Client: What is the target, and where is the site?

Consultant: It is a toxin from Nostocales cyanobacteria, or possibly one domain of it. The site is a mostly helical face bordered by a strand. All structures and binding outcomes here are computed, not measured.

Client: The target sequence is: MSRRCELTELADQDIFEVSVYVAQNLGVAAAQRFIDTINEKFQLLANSPGLGRSRLDLAPELRSFPVGKYIIFYRPISEGILVVRVLHGARDITSIFEAEQDS

The starting nanobody, numbered sequentially along its chain, is: QVQLVETGGGLVQAGGSLRLSCATSGFISRLAILGWYRQAPGKERELVASIFSGGITDYADSVKGRFTISRDNAKNTISLEMNSLKPDDTAVYYCNIRQYTLGQTDNWGQGTQVTVSS

Folding the sequences together gives this model.
Amino acid sequence: MSRRCELTELADQDIFEVSVYVAQNLGVAAAQRFIDTINEKFQLLANSPGLGRSRLDLAPELRSFPVGKYIIFYRPISEGILVVRVLHGARDITSIFEAEQDS
Amino acid sequence: QVQLVETGGGLVQAGGSLRLSCATSGFISRLAILGWYRQAPGKERELVASIFSGGITDYADSVKGRFTISRDNAKNTISLEMNSLKPDDTAVYYCNIRQYTLGQTDNWGQGTQVTVSS
Repeated sequence: MSRRCELTELADQDIFEVSVYVAQNLGVAAAQRFIDTINEKFQLLANSPGLGRSRLDLAPELRSFPVGKYIIFYRPISEGILVVRVLHGARDITSIFEAEQDS
Repeated sequence: QVQLVETGGGLVQAGGSLRLSCATSGFISRLAILGWYRQAPGKERELVASIFSGGITDYADSVKGRFTISRDNAKNTISLEMNSLKPDDTAVYYCNIRQYTLGQTDNWGQGTQVTVSS
């Protein structure tokens, strides 16, 4: 019985941009390892959505889970998780989520 | 389900050229890594070339400068242009797609024989 892991358009774009950066700078094999690792963590979180830390400071129902230099931001859903963003930990996370709240 | 069908293998003399083609069908994520692998008798399957989105490529040292991988999204094909072939290039060549979805693993074609005579 598989739990669901859904990605927002922004999360999909985040993963793609990181993967391209890694491939360009470290090679295709390194990008493959990053993508494998991120998907492994998505499966973990889909099976146990409460593992990440609550991030109500950023958005309702938001949780975060670190993977190396990156942070998975997700919300639990009835049968798994919705991945909202995947961001480098050195970025200004608060400003990114504030900008997403503005029209 | 992704399906992969290789064509273009055959017998060629050393120094010659071949173009392998892999027809793909089914959904392919932009995060997929596509590649060509080969396996000679008694040896492990080895990566020959891989391609990622934006045309970012990687090659085994043994084929660098002689082989070119390319992808045509409009035709749903991946190609391997093989030039300056050597007897050591003799192997079964496999097209591969590695997709990153829950529960998905590598997808492999059935392989095509390339034989390089001296």

How do they meet?

Consultant: The binder's CDR1 loop lies around target Phe16, CDR2 around Ala23 and Val28, and CDR3 around Asp36. Each trial modifies the working design, meaning the best so far.

Client: The first trial makes Ala32Ser in CDR1, with Arg98Tyr and Tyr100Arg in CDR3. Ala32 has no stable contact. Arg98 touches target Gln32 and forms a salt bridge with Asp36, while Tyr100 rests on target Ile35, Asp36 and Asn39.

Consultant: It scores about level with the starting design, which we keep. Tyr98 hydrogen-bonds to target Asp36, Arg100 takes over the salt bridge, and Ser32 makes no lasting contact. Trading the ring and the charge may roughly cancel out.

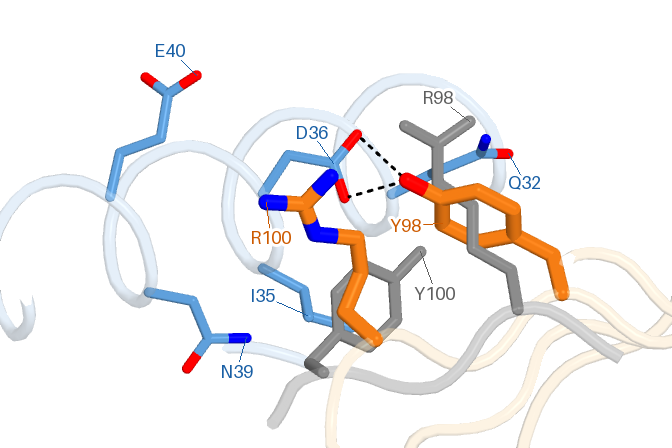
Tyr100Arg and Arg98Tyr near target Gln32, Ile35, Asp36 and Asn39, with old side chains gray, new ones orange and target residues blue. These views use one predicted model apiece and draw its polar contacts as dashes; a bond that most other predictions lack is treated as absent in the text.

Client: What about Phe52Leu? This CDR2 ring covers target Ser19, Val20, Ala23, Val28 and Ile35.

Consultant: It underperforms badly in silico, with no reliable placement on the target. Leucine is hydrophobic too, but probably cannot cover this broad, largely nonpolar patch as a flat ring does.

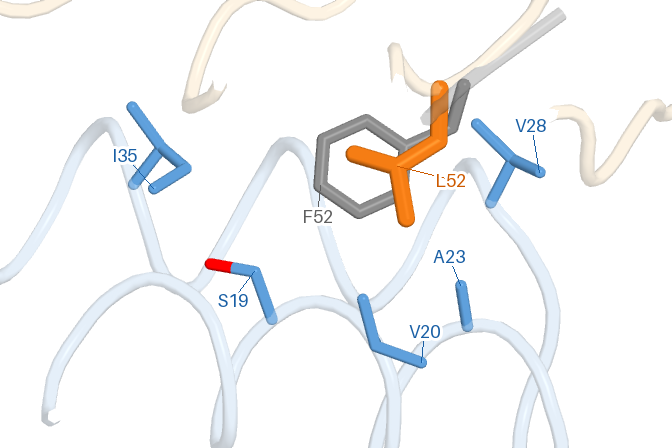
Phe52Leu beside target Ser19, Val20, Ala23, Val28 and Ile35.

Client: And Arg30Asn in CDR1? The arginine forms a salt bridge with target Asp12, hydrogen-bonds to Gln13 and leans on Phe16.

Consultant: By the model, that is far less likely to bind, and its position is uncertain. Short, neutral asparagine presumably lacks the reach and charge to do those jobs.

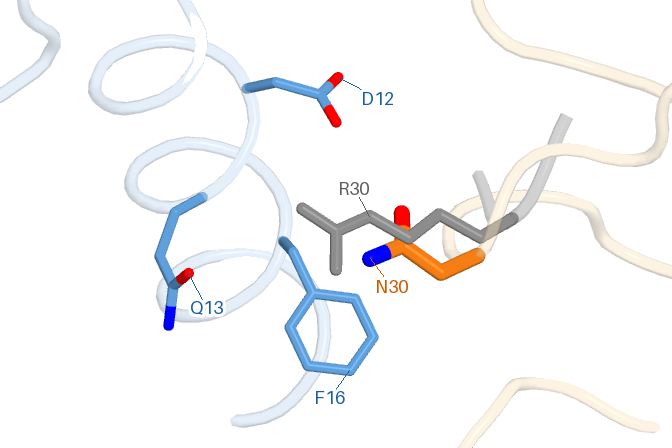
Arg30Asn beside target Asp12, Gln13 and Phe16.

Client: Next come Arg30Leu, Asp58Met and Arg98Tyr. Asp58, in CDR2, touches target Val28, and the arginines pair with target Asp12 and Asp36 respectively.

Consultant: The variant scores far below the working design and has no dependable pose. Both salt bridges are removed. Losing Arg30 may be enough, given the asparagine result, but the swaps cannot be separated.

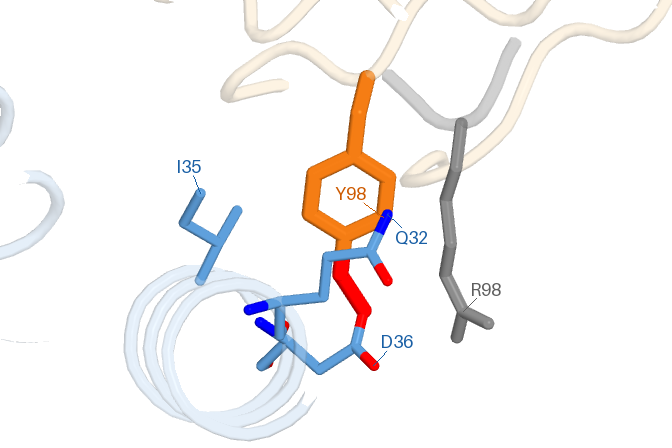
Arg98Tyr beside target Gln32, Ile35 and Asp36.

Client: Suppose Arg98Tyr comes with Leu102Arg. Arg98 meets target Gln32 and Asp36, and Leu102, also in CDR3, touches target Cys5 on the strand.

Consultant: That outperforms the start in silico and becomes the working design. Tyr98 lies against target Gln32 and Asp36 and hydrogen-bonds to the latter, while Arg102 finds no steady partner. A ring plus a hydroxyl seems a workable replacement for the salt bridge, though neither swap can be credited alone.

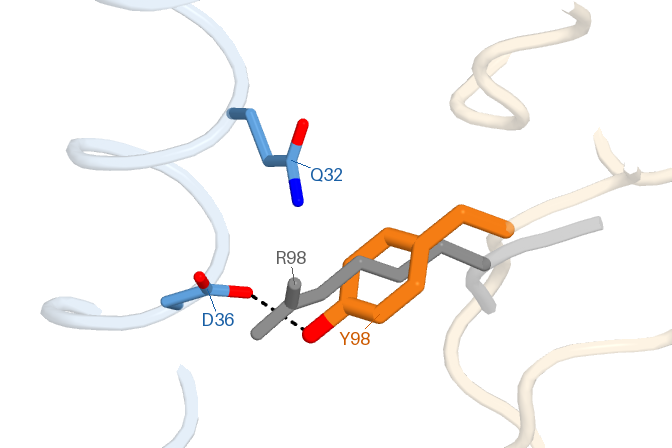
Arg98Tyr beside target Gln32 and Asp36.

Client: From there, what do Leu31Phe and Phe52Ile do? Leu31, in CDR1, now sits against target Ile15, Phe16 and Ile35, and Phe52 covers the patch around Val20.

Consultant: They make binding much less likely, by the model, and leave the pose unresolved. A ring may crowd position 31, while isoleucine may underfill the space at 52.

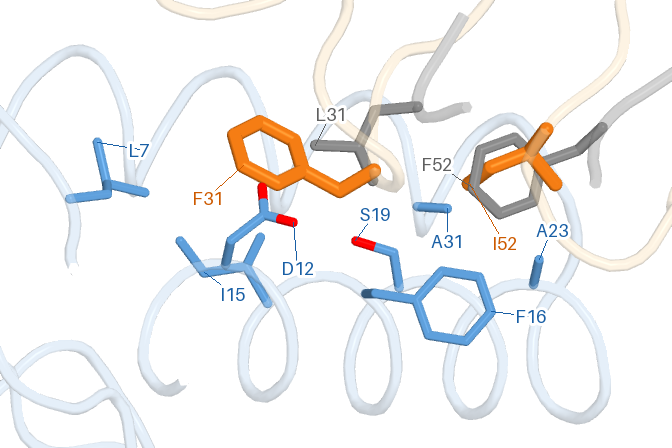
Phe52Ile and Leu31Phe near target Ile15, Phe16, Ser19 and Ala23.

Client: How about Ile56Met with Tyr100Gln? Ile56, in CDR2, contacts target Ala23 and Gln24. Tyr100 touches target Ile35, Asp36 and Asn39, and now hydrogen-bonds to Asp36.

Consultant: The pair scores well below the working design. Met56 keeps the same neighbors. Gln100 retains the hydrogen bond and the Asn39 contact but loses target Ile35, so reduced nonpolar packing is a plausible cause, although methionine may contribute.

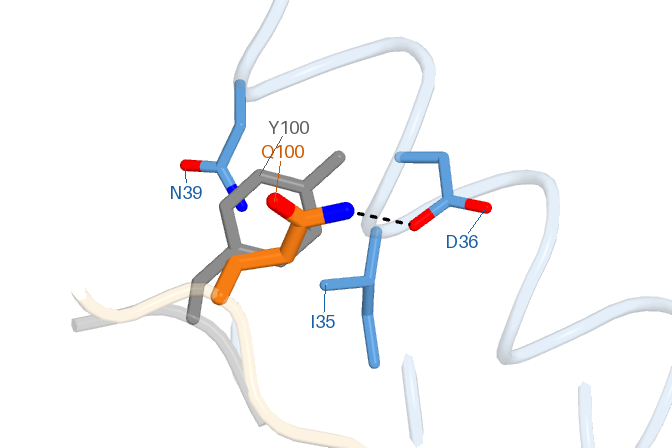
Tyr100Gln beside target Ile35, Asp36 and Asn39.

Client: Take Leu31Lys, Ser50Ala and Tyr98Leu. Leu31 sits in its hydrophobic cluster, Ser50 in CDR2 only grazes target Val28, and Tyr98 engages target Gln32 and Asp36.

Consultant: This underperforms heavily in silico, without a trustworthy pose. Lysine would bring a charge among nonpolar side chains, and leucine cannot hydrogen-bond to target Asp36. Either could be costly.

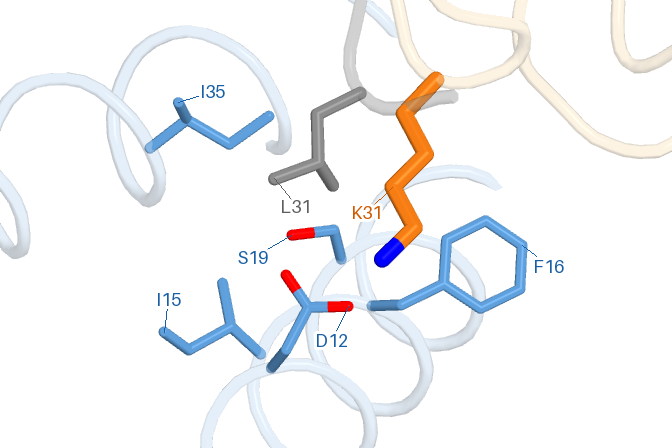
Leu31Lys, laid onto the earlier design's pose, near target Ile15, Phe16 and Ile35.

Client: And Phe52Ser with Tyr100Gln? Those rings flank target Ile35, one reaching Val20 and the other Asn39.

Consultant: The design is far less likely to bind, by the model, which cannot place it with confidence. Two smaller polar side chains probably leave too much hydrophobic surface uncovered.

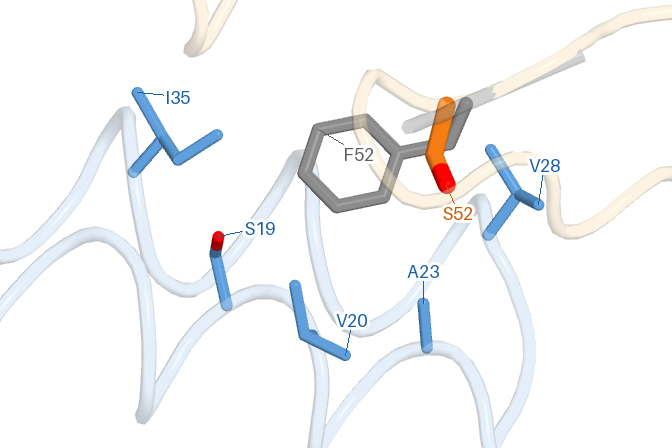
Phe52Ser beside target Ser19, Val20, Ala23, Val28 and Ile35.

Client: What of Leu31Val alone, at the contact with target Ile15, Phe16 and Ile35?

Consultant: It scores far below the working design, and no clear pose emerges. Valine is just one carbon smaller, which suggests this position needs enough reach as well as hydrophobicity.

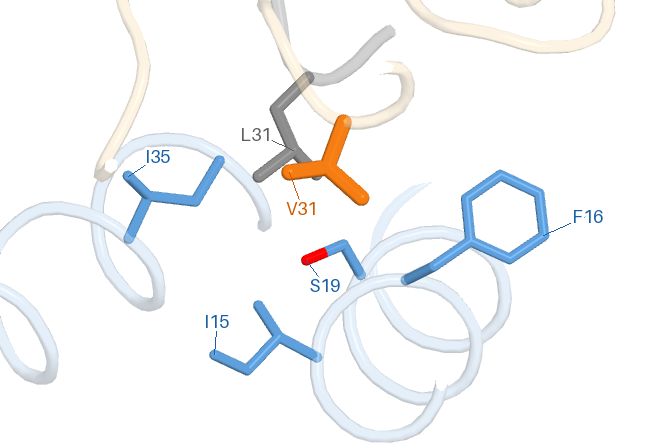
Leu31Val beside target Ile15, Phe16, Ser19 and Ile35.

Client: Now Ser50Asp and Tyr98Phe. Ser50 brushes target Val28, while Tyr98 lies along target Gln32 and hydrogen-bonds to Asp36.

Consultant: Together they underperform by a wide margin in silico. Phe98 packs against target Gln32, Ile35 and Asp36 but has no hydroxyl to donate, and Asp50 presses a charge against nonpolar Val28. The lost bond, the poorly placed charge or both could explain it.

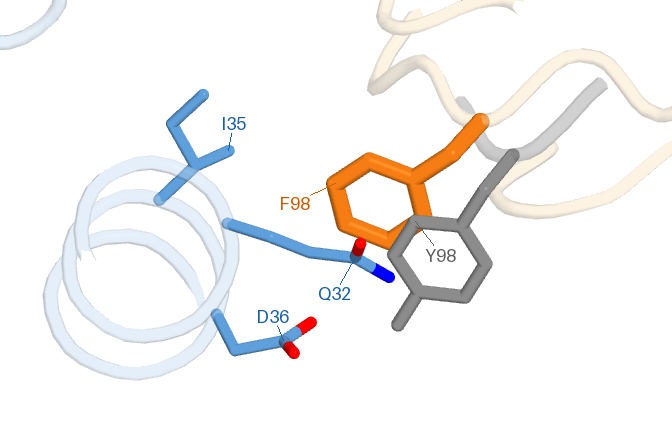
Tyr98Phe beside target Gln32, Ile35 and Asp36.

Client: What happens with Arg30Met, Tyr98Ala and Tyr100Thr? Arg30 pairs with target Asp12, and both tyrosines hydrogen-bond to target Asp36.

Consultant: Binding becomes much less likely, by the model, with no convincing pose. Methionine has length but no charge, and both rings give way to small side chains, so the binder probably loses its hold near both aspartates.

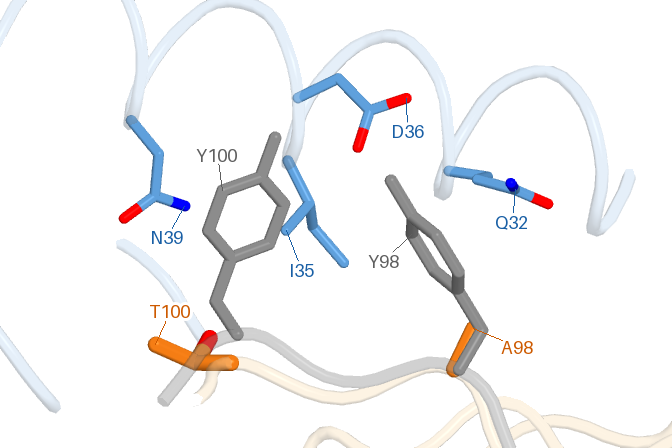
Tyr100Thr and Tyr98Ala, laid onto the earlier design's pose, near target Gln32, Ile35, Asp36 and Asn39.

Client: Consider Ser50Asn, Phe52Tyr and Asp58Glu, all in CDR2. Each original residue touches target Val28, Ser50 only faintly, and Phe52 extends to Ser19 and Val20.

Consultant: They score far below the working design, and the placement is unreliable. All three side chains grow and carry polar tips, which may suit this nonpolar patch poorly. Tyrosine's own share is unknown.

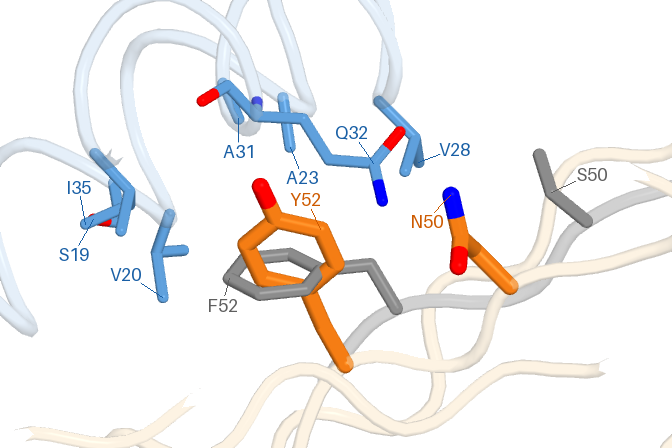
Phe52Tyr and Ser50Asn near target Ser19, Val20, Ala23 and Val28.

Client: And Arg30Tyr, Leu31Tyr and Phe52Ile? Arg30 and Leu31 share target Phe16, with Arg30 also bonding to Asp12 and Gln13. Phe52 lies over target Ser19 and Val20.

Consultant: This combination underperforms severely in silico and yields no credible pose. It removes a salt bridge, enlarges position 31 and shrinks 52. Single swaps have already shown each of these positions to be sensitive.

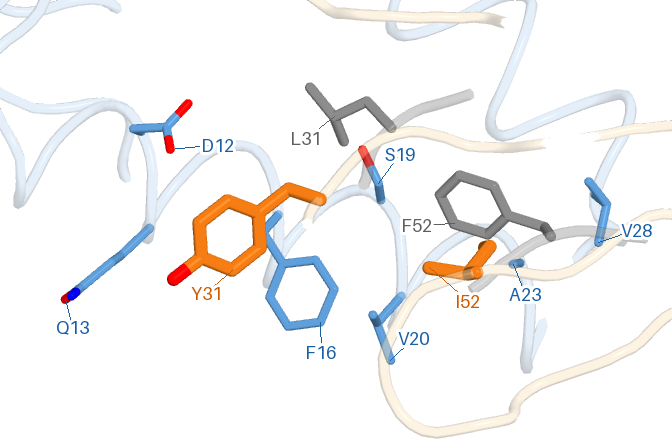
Phe52Ile and Leu31Tyr near target Phe16, Ser19, Val20 and Ala23.

Client: What about Gln104Ile? That CDR3 glutamine has no stable contact with the target.

Consultant: It scores above the working design and takes its place. Ile104 packs against target Asn39, and the loop's other contacts shift. Tyr98 gains target Ile35, Arg102 forms a salt bridge with Glu6, and Tyr100 leaves Ile35 and Asp36 for Leu7 and Phe42, still touching Asn39. The gain belongs to this swap, probably through both added packing and a resettled loop.

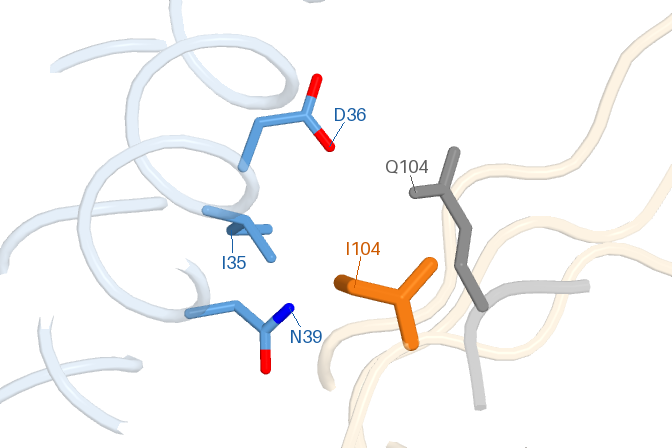
Gln104Ile beside target Ile35, Asp36 and Asn39.

Client: Then Thr57Leu with Tyr98Lys? Thr57, in CDR2, skims target Val28. Tyr98 contacts target Gln32 and Ile35 and hydrogen-bonds to Asp36.

Consultant: By the model, the pair is far less likely to bind, and its pose is undetermined. Lysine could in principle pair with target Asp36, but may not replace the ring's packing. Leu57 could also be responsible.

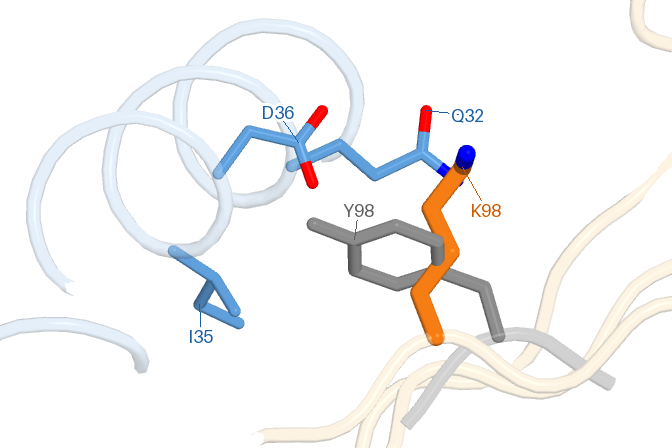
Tyr98Lys beside target Gln32, Ile35 and Asp36.

Client: How do Leu31Ile, Tyr100Leu and Asp106Glu fare? Leu31 currently touches target Ile15 and Phe16, and Tyr100 touches target Leu7, Asn39 and Phe42. Asp106, in CDR3, has no steady partner.

Consultant: They outperform the working design in silico, and all are carried forward. Ile31 adds target Ile35, while Leu100 contacts target Ile15, Ile35 and Asn39. Glu106 stays unengaged, and binder Ser53 loses target Phe16. Two aliphatic side chains converging on the same isoleucines may make a tighter hydrophobic core, though no swap is isolated.

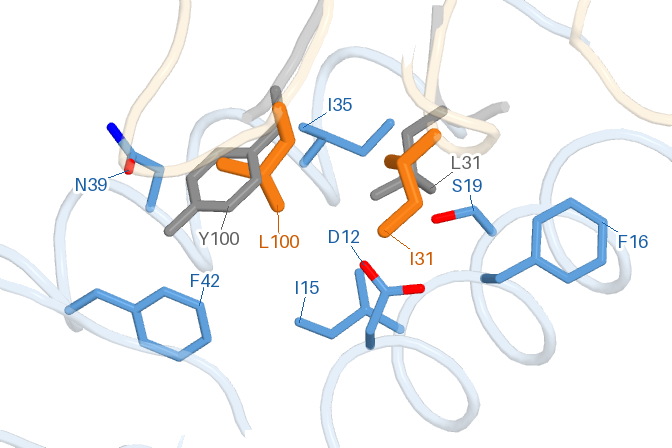
Leu31Ile and Tyr100Leu near target Ile15, Phe16, Ile35 and Asn39.

Client: And Ile31Leu with Tyr98Asn? Ile31 touches target Ile15, Phe16 and Ile35, while Tyr98 rests on target Gln32 and Ile35 and bonds to Asp36.

Consultant: That scores far below the working design. Asn98 keeps the hydrogen bond but loses the packing, and Leu31 lets go of target Ile35. Elsewhere, binder Ile33 gains target Ala31 and Ile35, Ser53 regains Phe16, and Ile104 loses Asp36. Since leucine served at 31 earlier, the missing ring is the likelier cause, but that is an inference.

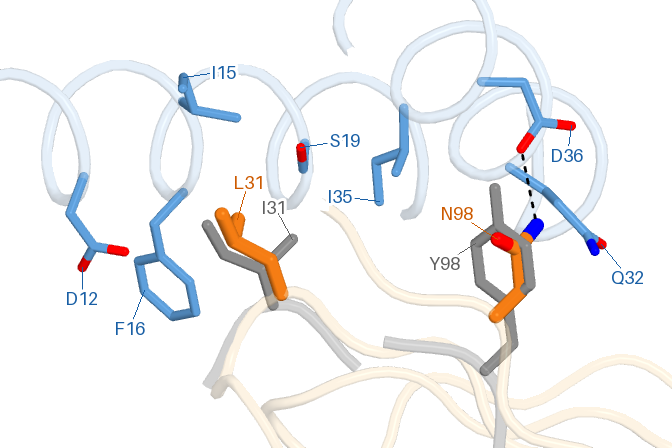
Ile31Leu and Tyr98Asn near target Ile15, Phe16, Gln32, Ile35 and Asp36.

Client: Which design is best overall?

Consultant: The one carrying Leu31Ile, Arg98Tyr, Tyr100Leu, Leu102Arg, Gln104Ile and Asp106Glu. It scores far above the start, with a confidently predicted interface.

Its sequence is: QVQLVETGGGLVQAGGSLRLSCATSGFISRIAILGWYRQAPGKERELVASIFSGGITDYADSVKGRFTISRDNAKNTISLEMNSLKPDDTAVYYCNIYQLTRGITENWGQGTQVTVSS

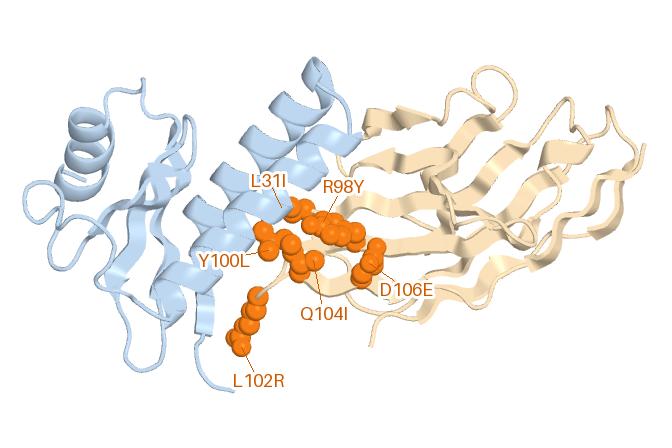
The final complex, with the target pale blue, the binder pale orange and side chains that differ from the start as orange spheres.

Client: So what does this target want from a binder?

Consultant: The predictions favor a hydrophobic center ringed by polar contacts. Binder Ile31 and Leu100 supply medium-sized aliphatic side chains against target Ile15 and Ile35, and Ile104 extends the packing to Asn39. Phe52 lays a ring over target Ser19 and Val20, with Ile33 and Ile56 covering the surface around Val28 and Ala23.

At the edges, they favor Arg30, long and positive, for target Asp12 and Gln13, and Tyr98, which combines packing with a hydrogen bond to target Asp36. Arg102 pairs with target Glu6, although it also lies near the like-charged Arg4.

The clearest things to avoid, by these predictions, are shortening and neutralizing Arg30, shrinking position 31 to valine and giving up the ring at 52. With less certainty, because those swaps came in groups, they disfavor bulky or charged residues at 31, larger polar groups beside target Val28, and keeping only the ring or only the hydrogen bond of Tyr98.